Redesigning an antibody Fv against a bacterial RNA-binding protein

The leucine at the very end of the target, a bacterial RNA-binding protein, sat between the two chains of an antibody Fv, which packed around it and hydrogen-bonded to its backbone. Every structure and effect on binding described here was computed, not measured.

Target sequence: MVELEKVLLNLVTPMVEEANSLDVRQMPSLNENEIILYVYAKSEDVARLIGRQGSMASALRQMMSIASRIEDKKITIKFETLTL

Starting Fv: VH: QVQLVQSGAEVKKPGSSVKVSCKASGYTFGYSAVHWVRQAPGQGLEWIGYIIPYPDFTEYNQNFKDKATITADESTNTAYMELSSLRSEDTAFYFCARQEGPSIYWGQGTTVTVSS VL: DIQLTQSPSSLSASVGDRVTMSCKSSQSLLLENNGENVLAWYQQKPGKAPKLLIYWGSTLQSGVPSRFSGSGSGTDFTLTISSLQPEDIATYYCHQGLTQPTFGGGTKLEIK

A model of the two together, with the target as the first chain:
Amino acid sequence: MVELEKVLLNLVTPMVEEANSLDVRQMPSLNENEIILYVYAKSEDVARLIGRQGSMASALRQMMSIASRIEDKKITIKFETLTL
Amino acid sequence: QVQLVQSGAEVKKPGSSVKVSCKASGYTFGYSAVHWVRQAPGQGLEWIGYIIPYPDFTEYNQNFKDKATITADESTNTAYMELSSLRSEDTAFYFCARQEGPSIYWGQGTTVTVSS
Amino acid sequence: DIQLTQSPSSLSASVGDRVTMSCKSSQSLLLENNGENVLAWYQQKPGKAPKLLIYWGSTLQSGVPSRFSGSGSGTDFTLTISSLQPEDIATYYCHQGLTQPTFGGGTKLEIK
């Protein structure tokens, strides 16, 4: 579980301009077949990480399944701006 | 200088809807989040949701997901919040706020009054 | 949902006093990678929009007087005014932006 946070963090770090504001945290899910990962970044970097029509977010989810060797669970990636 | 100007006060009947606008001047929307916050009379602050106009990404407080709809029009630099099925409990002062890095810019607020 | 509990709900102090108020979070607000707490302090005067004082737990917003400071980490946070001024009459809210943003119930500060 700690590995999943670090894997996603490593994947998104080169995609953002403000890496110092970037973090990843796994959050509780009511569904045992679901893993929820939150990516925190400033809004401009969140926009980059989502991409047109969510294309980047879909790619990140697919890479997470491959890199983490978790193929039987739904990996949900959610983006949050760090809100003041 | 960045300014957020909200639409004027609204008086509505229960069951109706209202759409509050928040127009930005001095910059183009784009990637910065625009938040909506309300404050009922004599009460604290309550976050409603935000929009990142590009790529049209929204998040809502779960208590408002069936109440509020947040949209943006980049061509006019205007964010909107629509409240549906108004009840007296929705009477409040409504603020928009733009977050850009460590800075936050507030609209002047819009009073929405729901009374029969 | 992350709940924020502020105490006291109201507070009265004299000009020049050191004032402290508390915000407690139901979950840790600390992000491991950057070491920051996603906790802000806002000042609000009647009929006005809130004004950001402190963000990320302890960082003073530009243009805010240095008598304001934030401290704490994880679940326990404190806003301090080192020498209370007449213009500091307001309600103070803590705010977390880690999940769905929430505000504390507020601390109303009055000057005797």

HC and LC mark the binder's heavy and light chains, each numbered sequentially rather than by an antibody scheme. At the start, HC Gln99, LC Tyr42 and LC His95 held the target's tail, Leu82 to Leu84. The first two HC loops covered the target's helix from Ser43 to Ile50, while LC loops reached its strand residues Asp23, Arg25 and Tyr40. Each round was compared with the baseline, the best design so far.

Round 1 changed HC tyrosine 54 to serine and LC glutamate 32 to asparagine. The tyrosine had grazed target Ala47 and Arg52, and the glutamate's backbone had hydrogen-bonded to target Asp23. Predicted affinity was about level, so the baseline stayed. LC Asn32 kept the backbone bond, although HC Phe57 left target Phe79. Neither original side chain seemed essential in this setting.

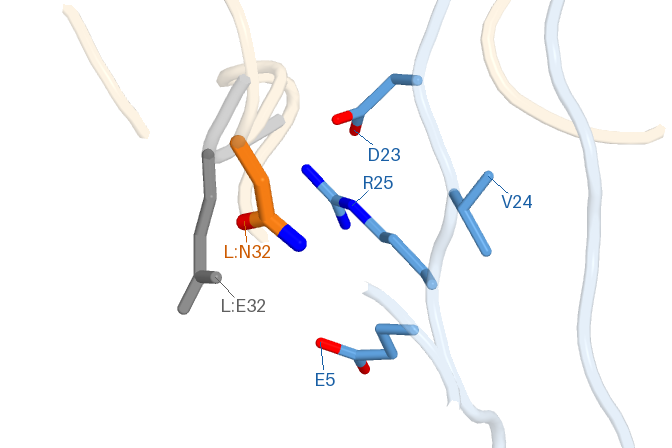
LC glutamate 32 (gray) to asparagine (orange), with target Asp23, Val24 and Arg25 in blue. Each close-up shows one of several predicted models, with close polar atoms joined by dashes; some don't hold up in repeat predictions, and the text doesn't count them.

Round 2 changed LC asparagine 33 to tryptophan and LC glycine 97 to asparagine. Asparagine 33 had hydrogen-bonded to the target's Leu22 backbone and, through its own backbone, to Asp23; the glycine had skimmed the target's tail. Carrying both, the Fv was probably a weaker binder, and neither was kept. It could not be placed reliably on the target, so no contacts explained the loss.

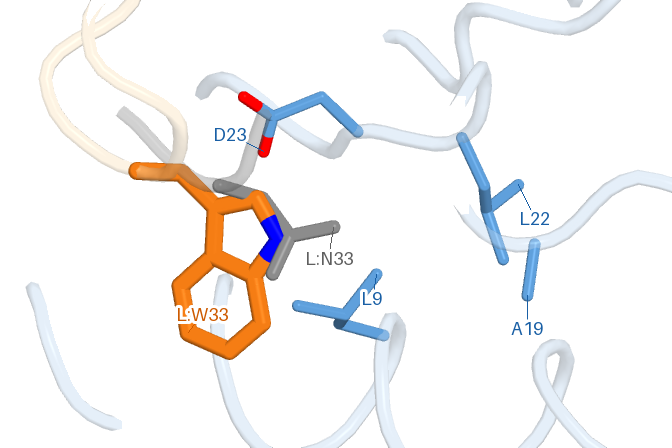
LC asparagine 33 to tryptophan, overlaid on the earlier pose, with target Leu22 and Asp23.

Round 3 paired LC asparagine 33 to tryptophan with HC histidine 35 to threonine. The histidine had rested against target Thr83. This variant was expected to lose affinity and was dropped. Its placement was again uncertain. The shared tryptophan may have been too bulky, but it was never tested alone.

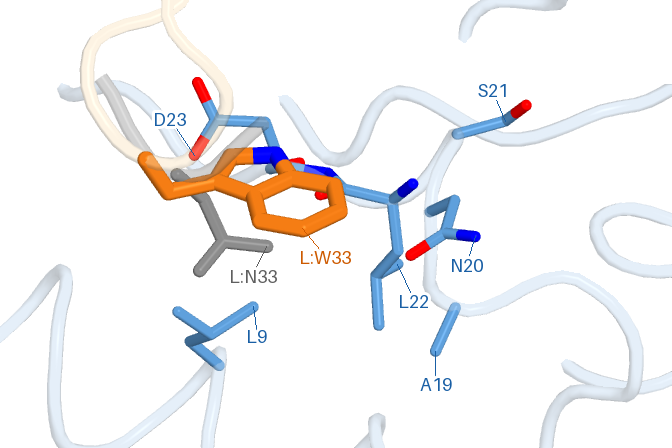
LC asparagine 33 to tryptophan, with target Leu9 and Ala19 through Asp23.

Round 4 changed HC tyrosine 31 to glutamate and LC glutamate 32 to proline. The tyrosine had lain against target Glu44 and Ala47, its backbone bonded to Ser43, and the glutamate had made the backbone bond to target Asp23. These changes were predicted to weaken binding and were discarded. No dependable pose emerged. Chemically, an acid near target Glu44 risks repulsion, and proline cannot donate a backbone hydrogen bond, so either might have hurt.

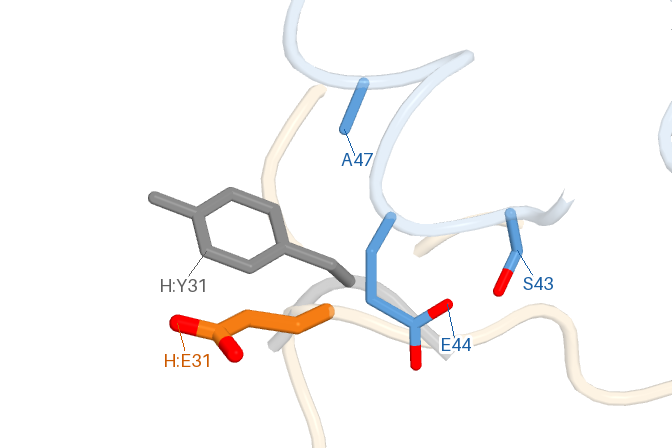
HC tyrosine 31 to glutamate, overlaid on the earlier pose, with target Ser43, Glu44 and Ala47.

Round 5 changed HC tyrosine 50, which leaned on target Thr81, to glutamine, and HC tyrosine 54, near target Ala47 and Arg52, to tryptophan. The computed verdict was weaker binding, and the baseline stood. The arrangement of the complex was too uncertain to show why.

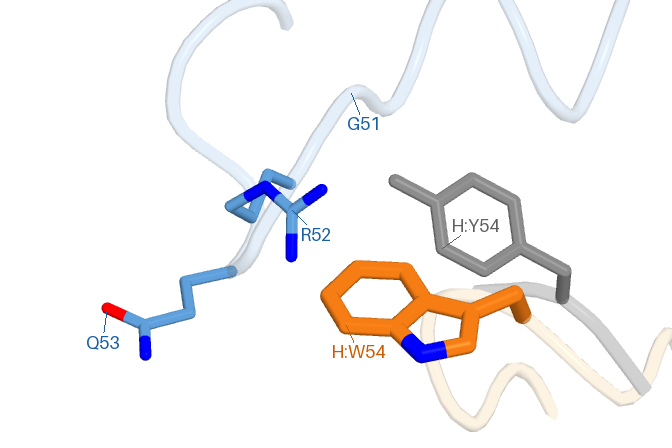
HC tyrosine 54 to tryptophan, overlaid on the earlier pose, with target Gly51, Arg52 and Gln53.

Round 6 changed HC serine 32 to leucine and LC asparagine 33 to leucine. These side chains had hydrogen-bonded to target Glu44 and the Leu22 backbone, respectively. The variant roughly matched the baseline in predicted affinity and was not adopted. Both bonds vanished, as did the one from LC Glu32, but the leucines packed against target Glu44 and Asp23, and LC Leu33 retained its backbone bond. Packing may have offset the lost polar contacts.

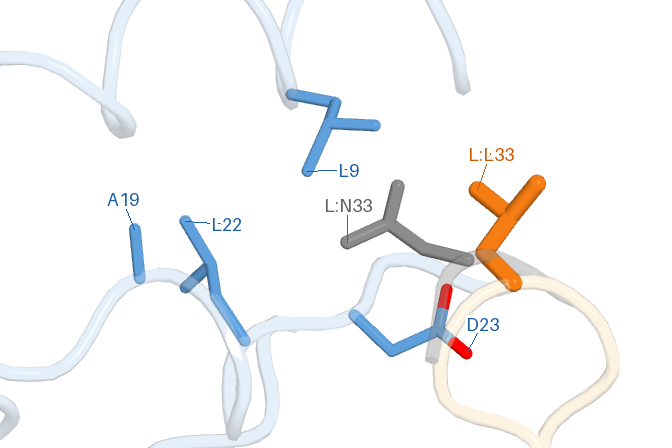
LC asparagine 33 to leucine, with target Leu9, Ala19, Leu22 and Asp23.

Round 7 changed HC phenylalanine 57, which lay against target Ile50 and Phe79, to leucine, and LC asparagine 33, the partner of target Leu22 and Asp23, to threonine. With these, the Fv was predicted to be a weaker binder and was set aside. Losing an aromatic ring beside hydrophobic residues could have mattered, but there was no trustworthy structure to check.

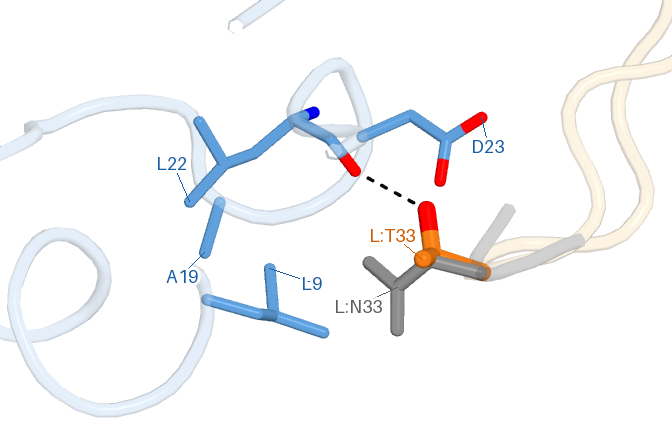
LC asparagine 33 to threonine, with target Leu9, Ala19, Leu22 and Asp23.

Round 8 changed HC tyrosine 31, on target Ser43, Glu44 and Ala47, to lysine, and HC glycine 101, which just reached target Leu84, to histidine. The variant was expected to gain a great deal of affinity and became the baseline. HC Lys31 preserved the tyrosine's contacts, HC His101 packed against target Lys42 and Leu84, and LC Asn34 moved from target Asn20 to Ser21. Histidine plausibly filled empty space, while lysine may have suited the target's acidic Glu44 despite the nearby positive Arg48. Their contributions could not be separated.

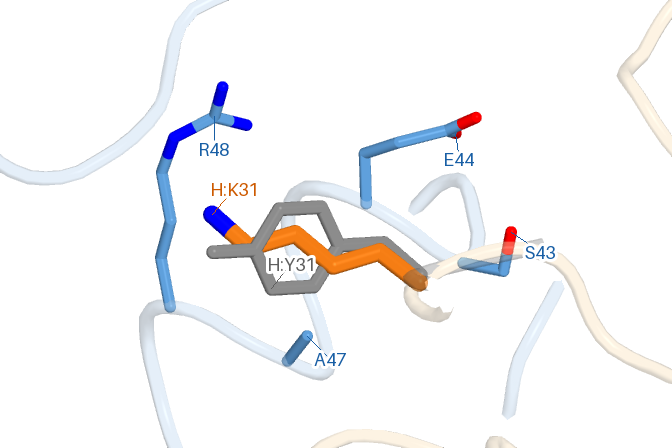
HC tyrosine 31 to lysine, with target Ser43, Glu44, Ala47 and Arg48.

Round 9 changed LC leucine 31 to glutamine and LC leucine 98 to methionine. Both had pressed against target Tyr40, and the first also against Asp23. Together they were predicted to weaken binding greatly, and neither was kept. LC Met98 still contacted target Tyr40 and added Arg25, but LC Gln31 lost that tyrosine, and LC Asn33 lost its backbone bond to target Asp23. Less hydrophobic cover for the aromatic ring was one plausible cause.

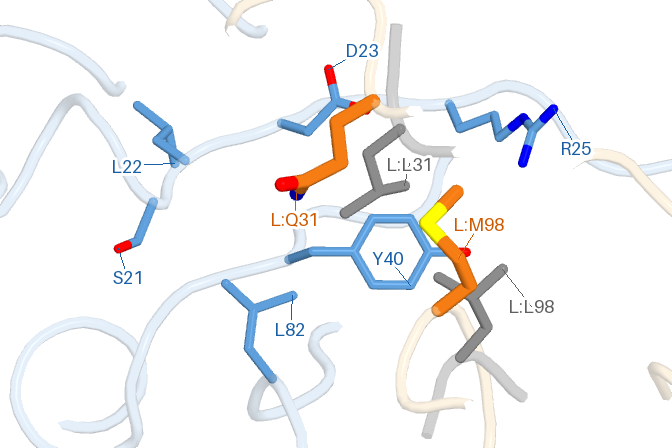
LC leucine 98 to methionine and leucine 31 to glutamine, with target Asp23, Arg25 and Tyr40.

Round 10 changed HC serine 32, by now only brushing target Ser43 and Glu44, to asparagine, and LC glutamate 32, still backbone-bonded to target Asp23, to tyrosine. The prediction was improved binding, and both entered the baseline. HC Asn32 hydrogen-bonded to target Glu44, while LC Tyr32 kept the backbone bond and lay against target Arg25, which LC Ser28 released. LC Gly97 also gained a backbone-to-backbone bond with target Thr83. Asparagine's longer reach and a ring beside arginine could each have helped.

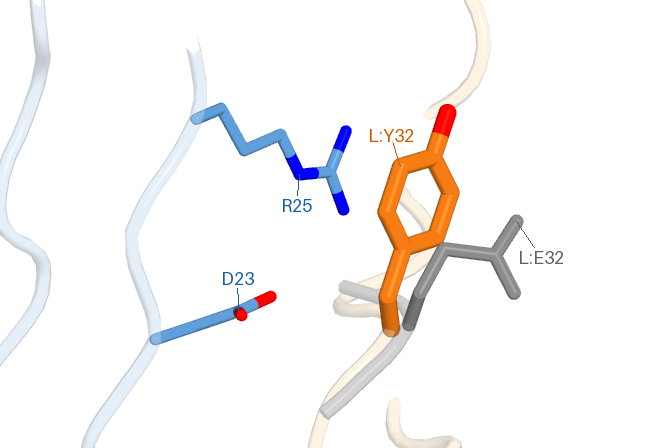
LC glutamate 32 to tyrosine, with target Asp23 and Arg25.

Round 11 changed HC tyrosine 54, now resting on target Arg52, to asparagine, and LC glycine 97, bonded to target Thr83, to serine. Predicted affinity fell, and the baseline held. HC Asn54 merely grazed target Ala47, and LC Ser97 bonded to the target's Leu82 backbone instead. HC Tyr50 lost its packing with target Thr81, and HC Gln99 its bond to target Leu84, suggesting that the tail had settled less favorably.

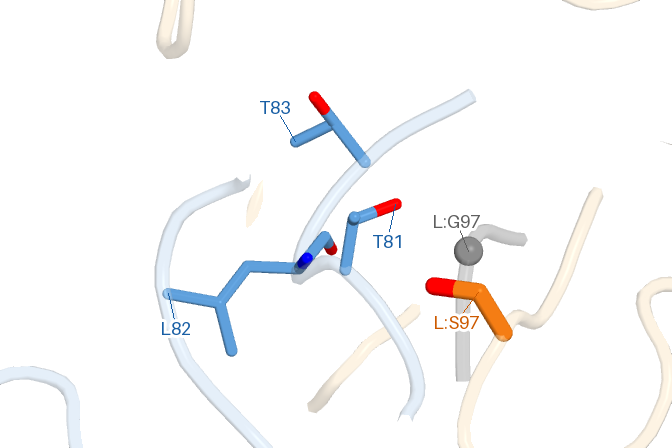
LC glycine 97 to serine, with target Thr81, Leu82 and Thr83.

Round 12 changed HC lysine 31, on the target's helix at Glu44, to histidine, and HC histidine 101, against target Lys42 and Leu84, to glutamate. Carrying these, the Fv was modelled as a weaker binder and was dropped. Yet HC His31 kept the helix contacts without the like-charge pairing with target Arg48, and HC Glu101 added a salt bridge to target Lys42. Hydrogen bonds lost from HC Asn32 to target Glu44 and from LC Thr99 to target Glu80 may have outweighed these attractions. A new salt bridge need not bring a net gain.

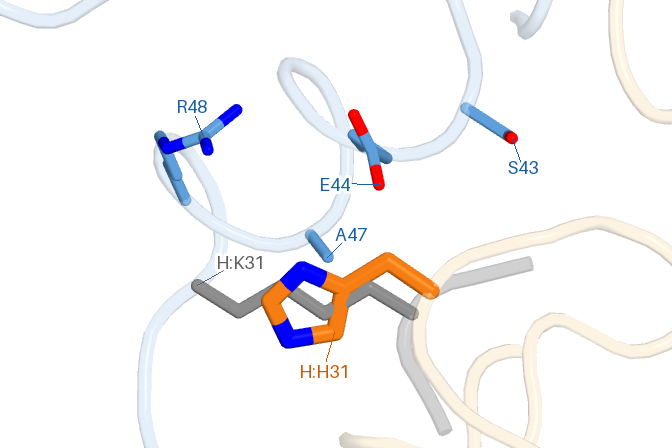
HC lysine 31 to histidine, with target Ser43, Glu44, Ala47 and Arg48.

Round 13 changed HC proline 102 to phenylalanine and LC alanine 40 to methionine. Each had lightly touched target Leu84. The variant was expected to lose substantial affinity and was discarded. Both larger side chains met target Thr83, while HC Gln99 lost its packing and hydrogen bond with target Leu84. The added bulk probably pushed the tail out of its seat.

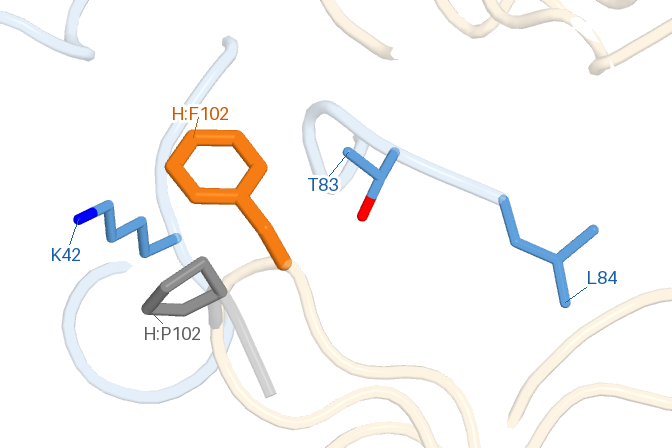
HC proline 102 to phenylalanine, with target Lys42, Thr83 and Leu84.

Round 14 changed HC tyrosine 50, on target Thr81, to leucine, and HC histidine 101, on target Lys42 and Leu84, to lysine. The pair sharply weakened predicted binding and was not kept. HC Leu50 scarcely reached the threonine, and HC Lys101 traded the histidine's packing for a salt bridge with target Glu18. LC Val38 and LC Leu52 also lost contact with the tail, so looser packing there was a likely cost.

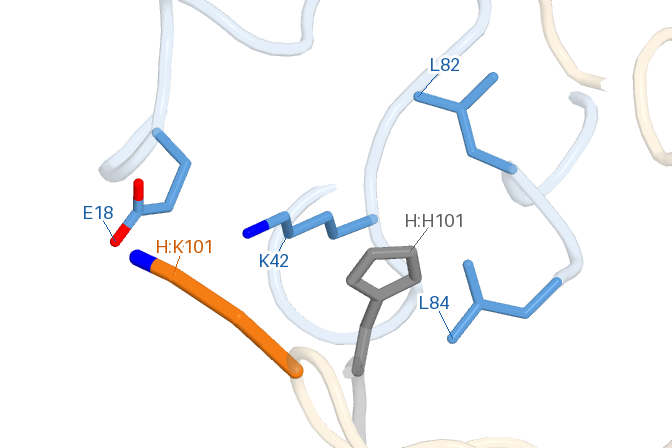
HC histidine 101 to lysine, with target Glu18, Lys42, Leu82 and Leu84.

Round 15 changed HC proline 55 to valine and HC isoleucine 104 to valine. The proline had covered target Ala47, Ile50 and Gly51, and the isoleucine had met target Leu84. The computed verdict was greatly improved binding, making this the baseline. The valines kept the same partners, so their own contacts did not explain the gain. Elsewhere, HC Asn32 packed against target Glu44, and framework residue HC Glu74 formed a salt bridge with target Arg52. The loops may have relaxed into a better fit.

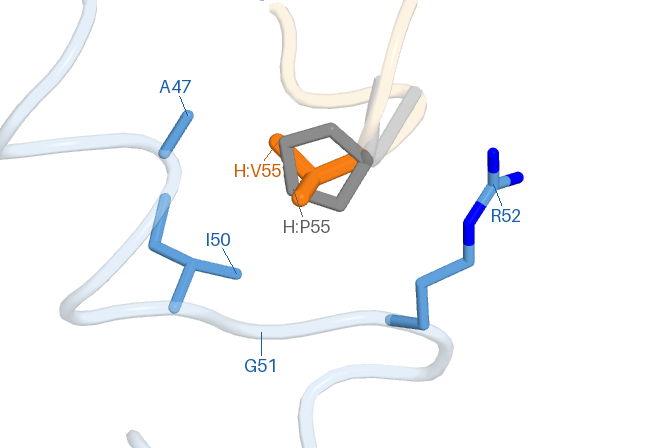
HC proline 55 to valine, with target Ala47, Ile50, Gly51 and Arg52.

Round 16 changed LC serine 28, which had no lasting contact, to glutamate, and LC leucine 98, on target Tyr40, to isoleucine. Predicted affinity was essentially unchanged, and the baseline remained. LC Glu28 found no stable partner, while LC Ile98 kept the packing and made a backbone bond to target Tyr40. A similar hydrophobic side chain apparently served about as well.

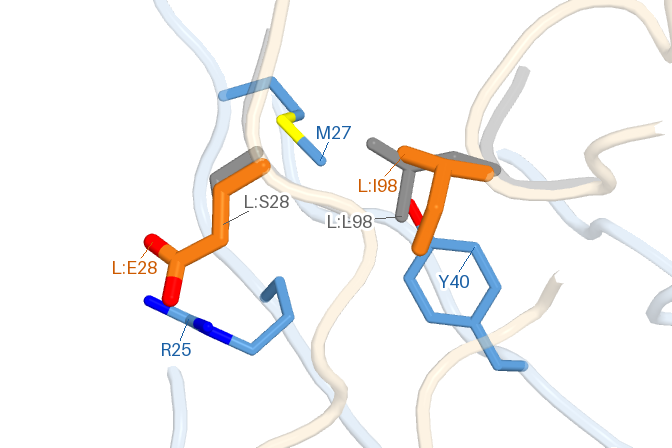
LC leucine 98 to isoleucine and serine 28 to glutamate, with target Arg25, Met27 and Tyr40.

Round 17 changed HC tyrosine 50, on target Thr81, to serine, and LC tryptophan 56, which skimmed target Ser21 and Leu82, to valine. With both, the Fv was predicted to bind less well and was not adopted. Neither smaller residue kept a consistent contact, although HC Glu59 gained a hydrogen bond to target Thr81. That bond apparently could not replace the lost aromatic surface.

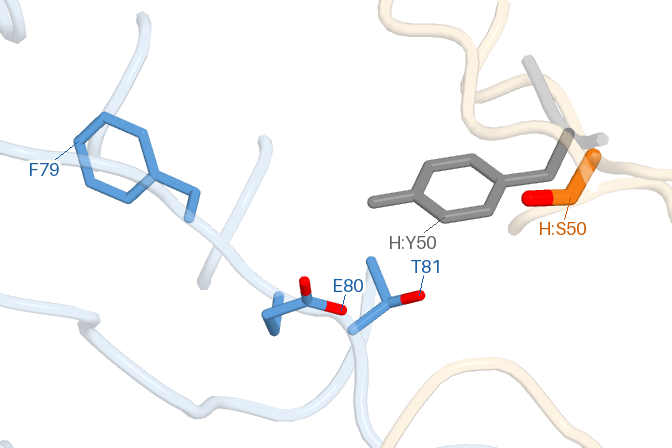
HC tyrosine 50 to serine, with target Phe79, Glu80 and Thr81.

The best design was the one from round 15, predicted to bind far better than the start. It carried HC Lys31, Asn32, Val55, His101 and Val104, together with LC Tyr32.

Final Fv: VH: QVQLVQSGAEVKKPGSSVKVSCKASGYTFGKNAVHWVRQAPGQGLEWIGYIIPYVDFTEYNQNFKDKATITADESTNTAYMELSSLRSEDTAFYFCARQEHPSVYWGQGTTVTVSS VL: DIQLTQSPSSLSASVGDRVTMSCKSSQSLLLYNNGENVLAWYQQKPGKAPKLLIYWGSTLQSGVPSRFSGSGSGTDFTLTISSLQPEDIATYYCHQGLTQPTFGGGTKLEIK

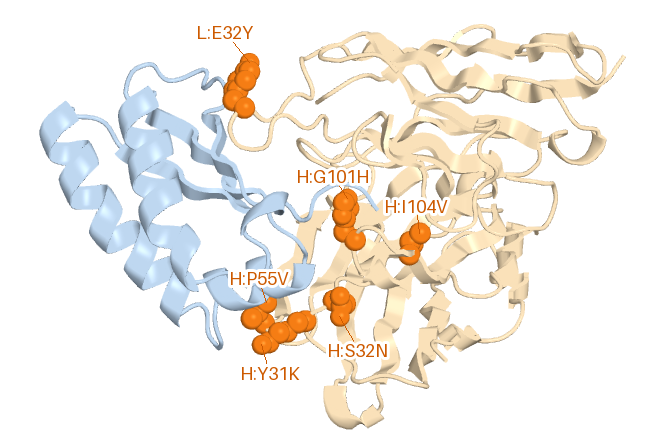
The final complex, with the target pale blue, the binder pale orange and the changed side chains as orange spheres.

Overall, the predictions favored a snug seat for the target's tail, with packing from HC Gln99 and Val104 and hydrogen bonds from LC Tyr42 and His95 to the backbone of target Leu84. Nearby, they favored histidine at HC 101 over a charged residue, and small residues at HC 102, LC 40 and LC 97. Every variant lacking HC Tyr50 fared worse, although each also carried another change.

Along the target's helix, the preferred combination was HC Lys31 and Asn32 beside target Glu44, with hydrophobic HC Val55 and Phe57 against target Ile50. On the strands, it was branched hydrophobic residues at LC 31 and 98, and tyrosine at LC 32 with its backbone bonded to target Asp23. Because all changes came in pairs, these preferences remained inferences. The predictions argued against an acid at HC 31, proline at LC 32, tryptophan at LC 33, crowding the tail, and giving up packing to gain a salt bridge.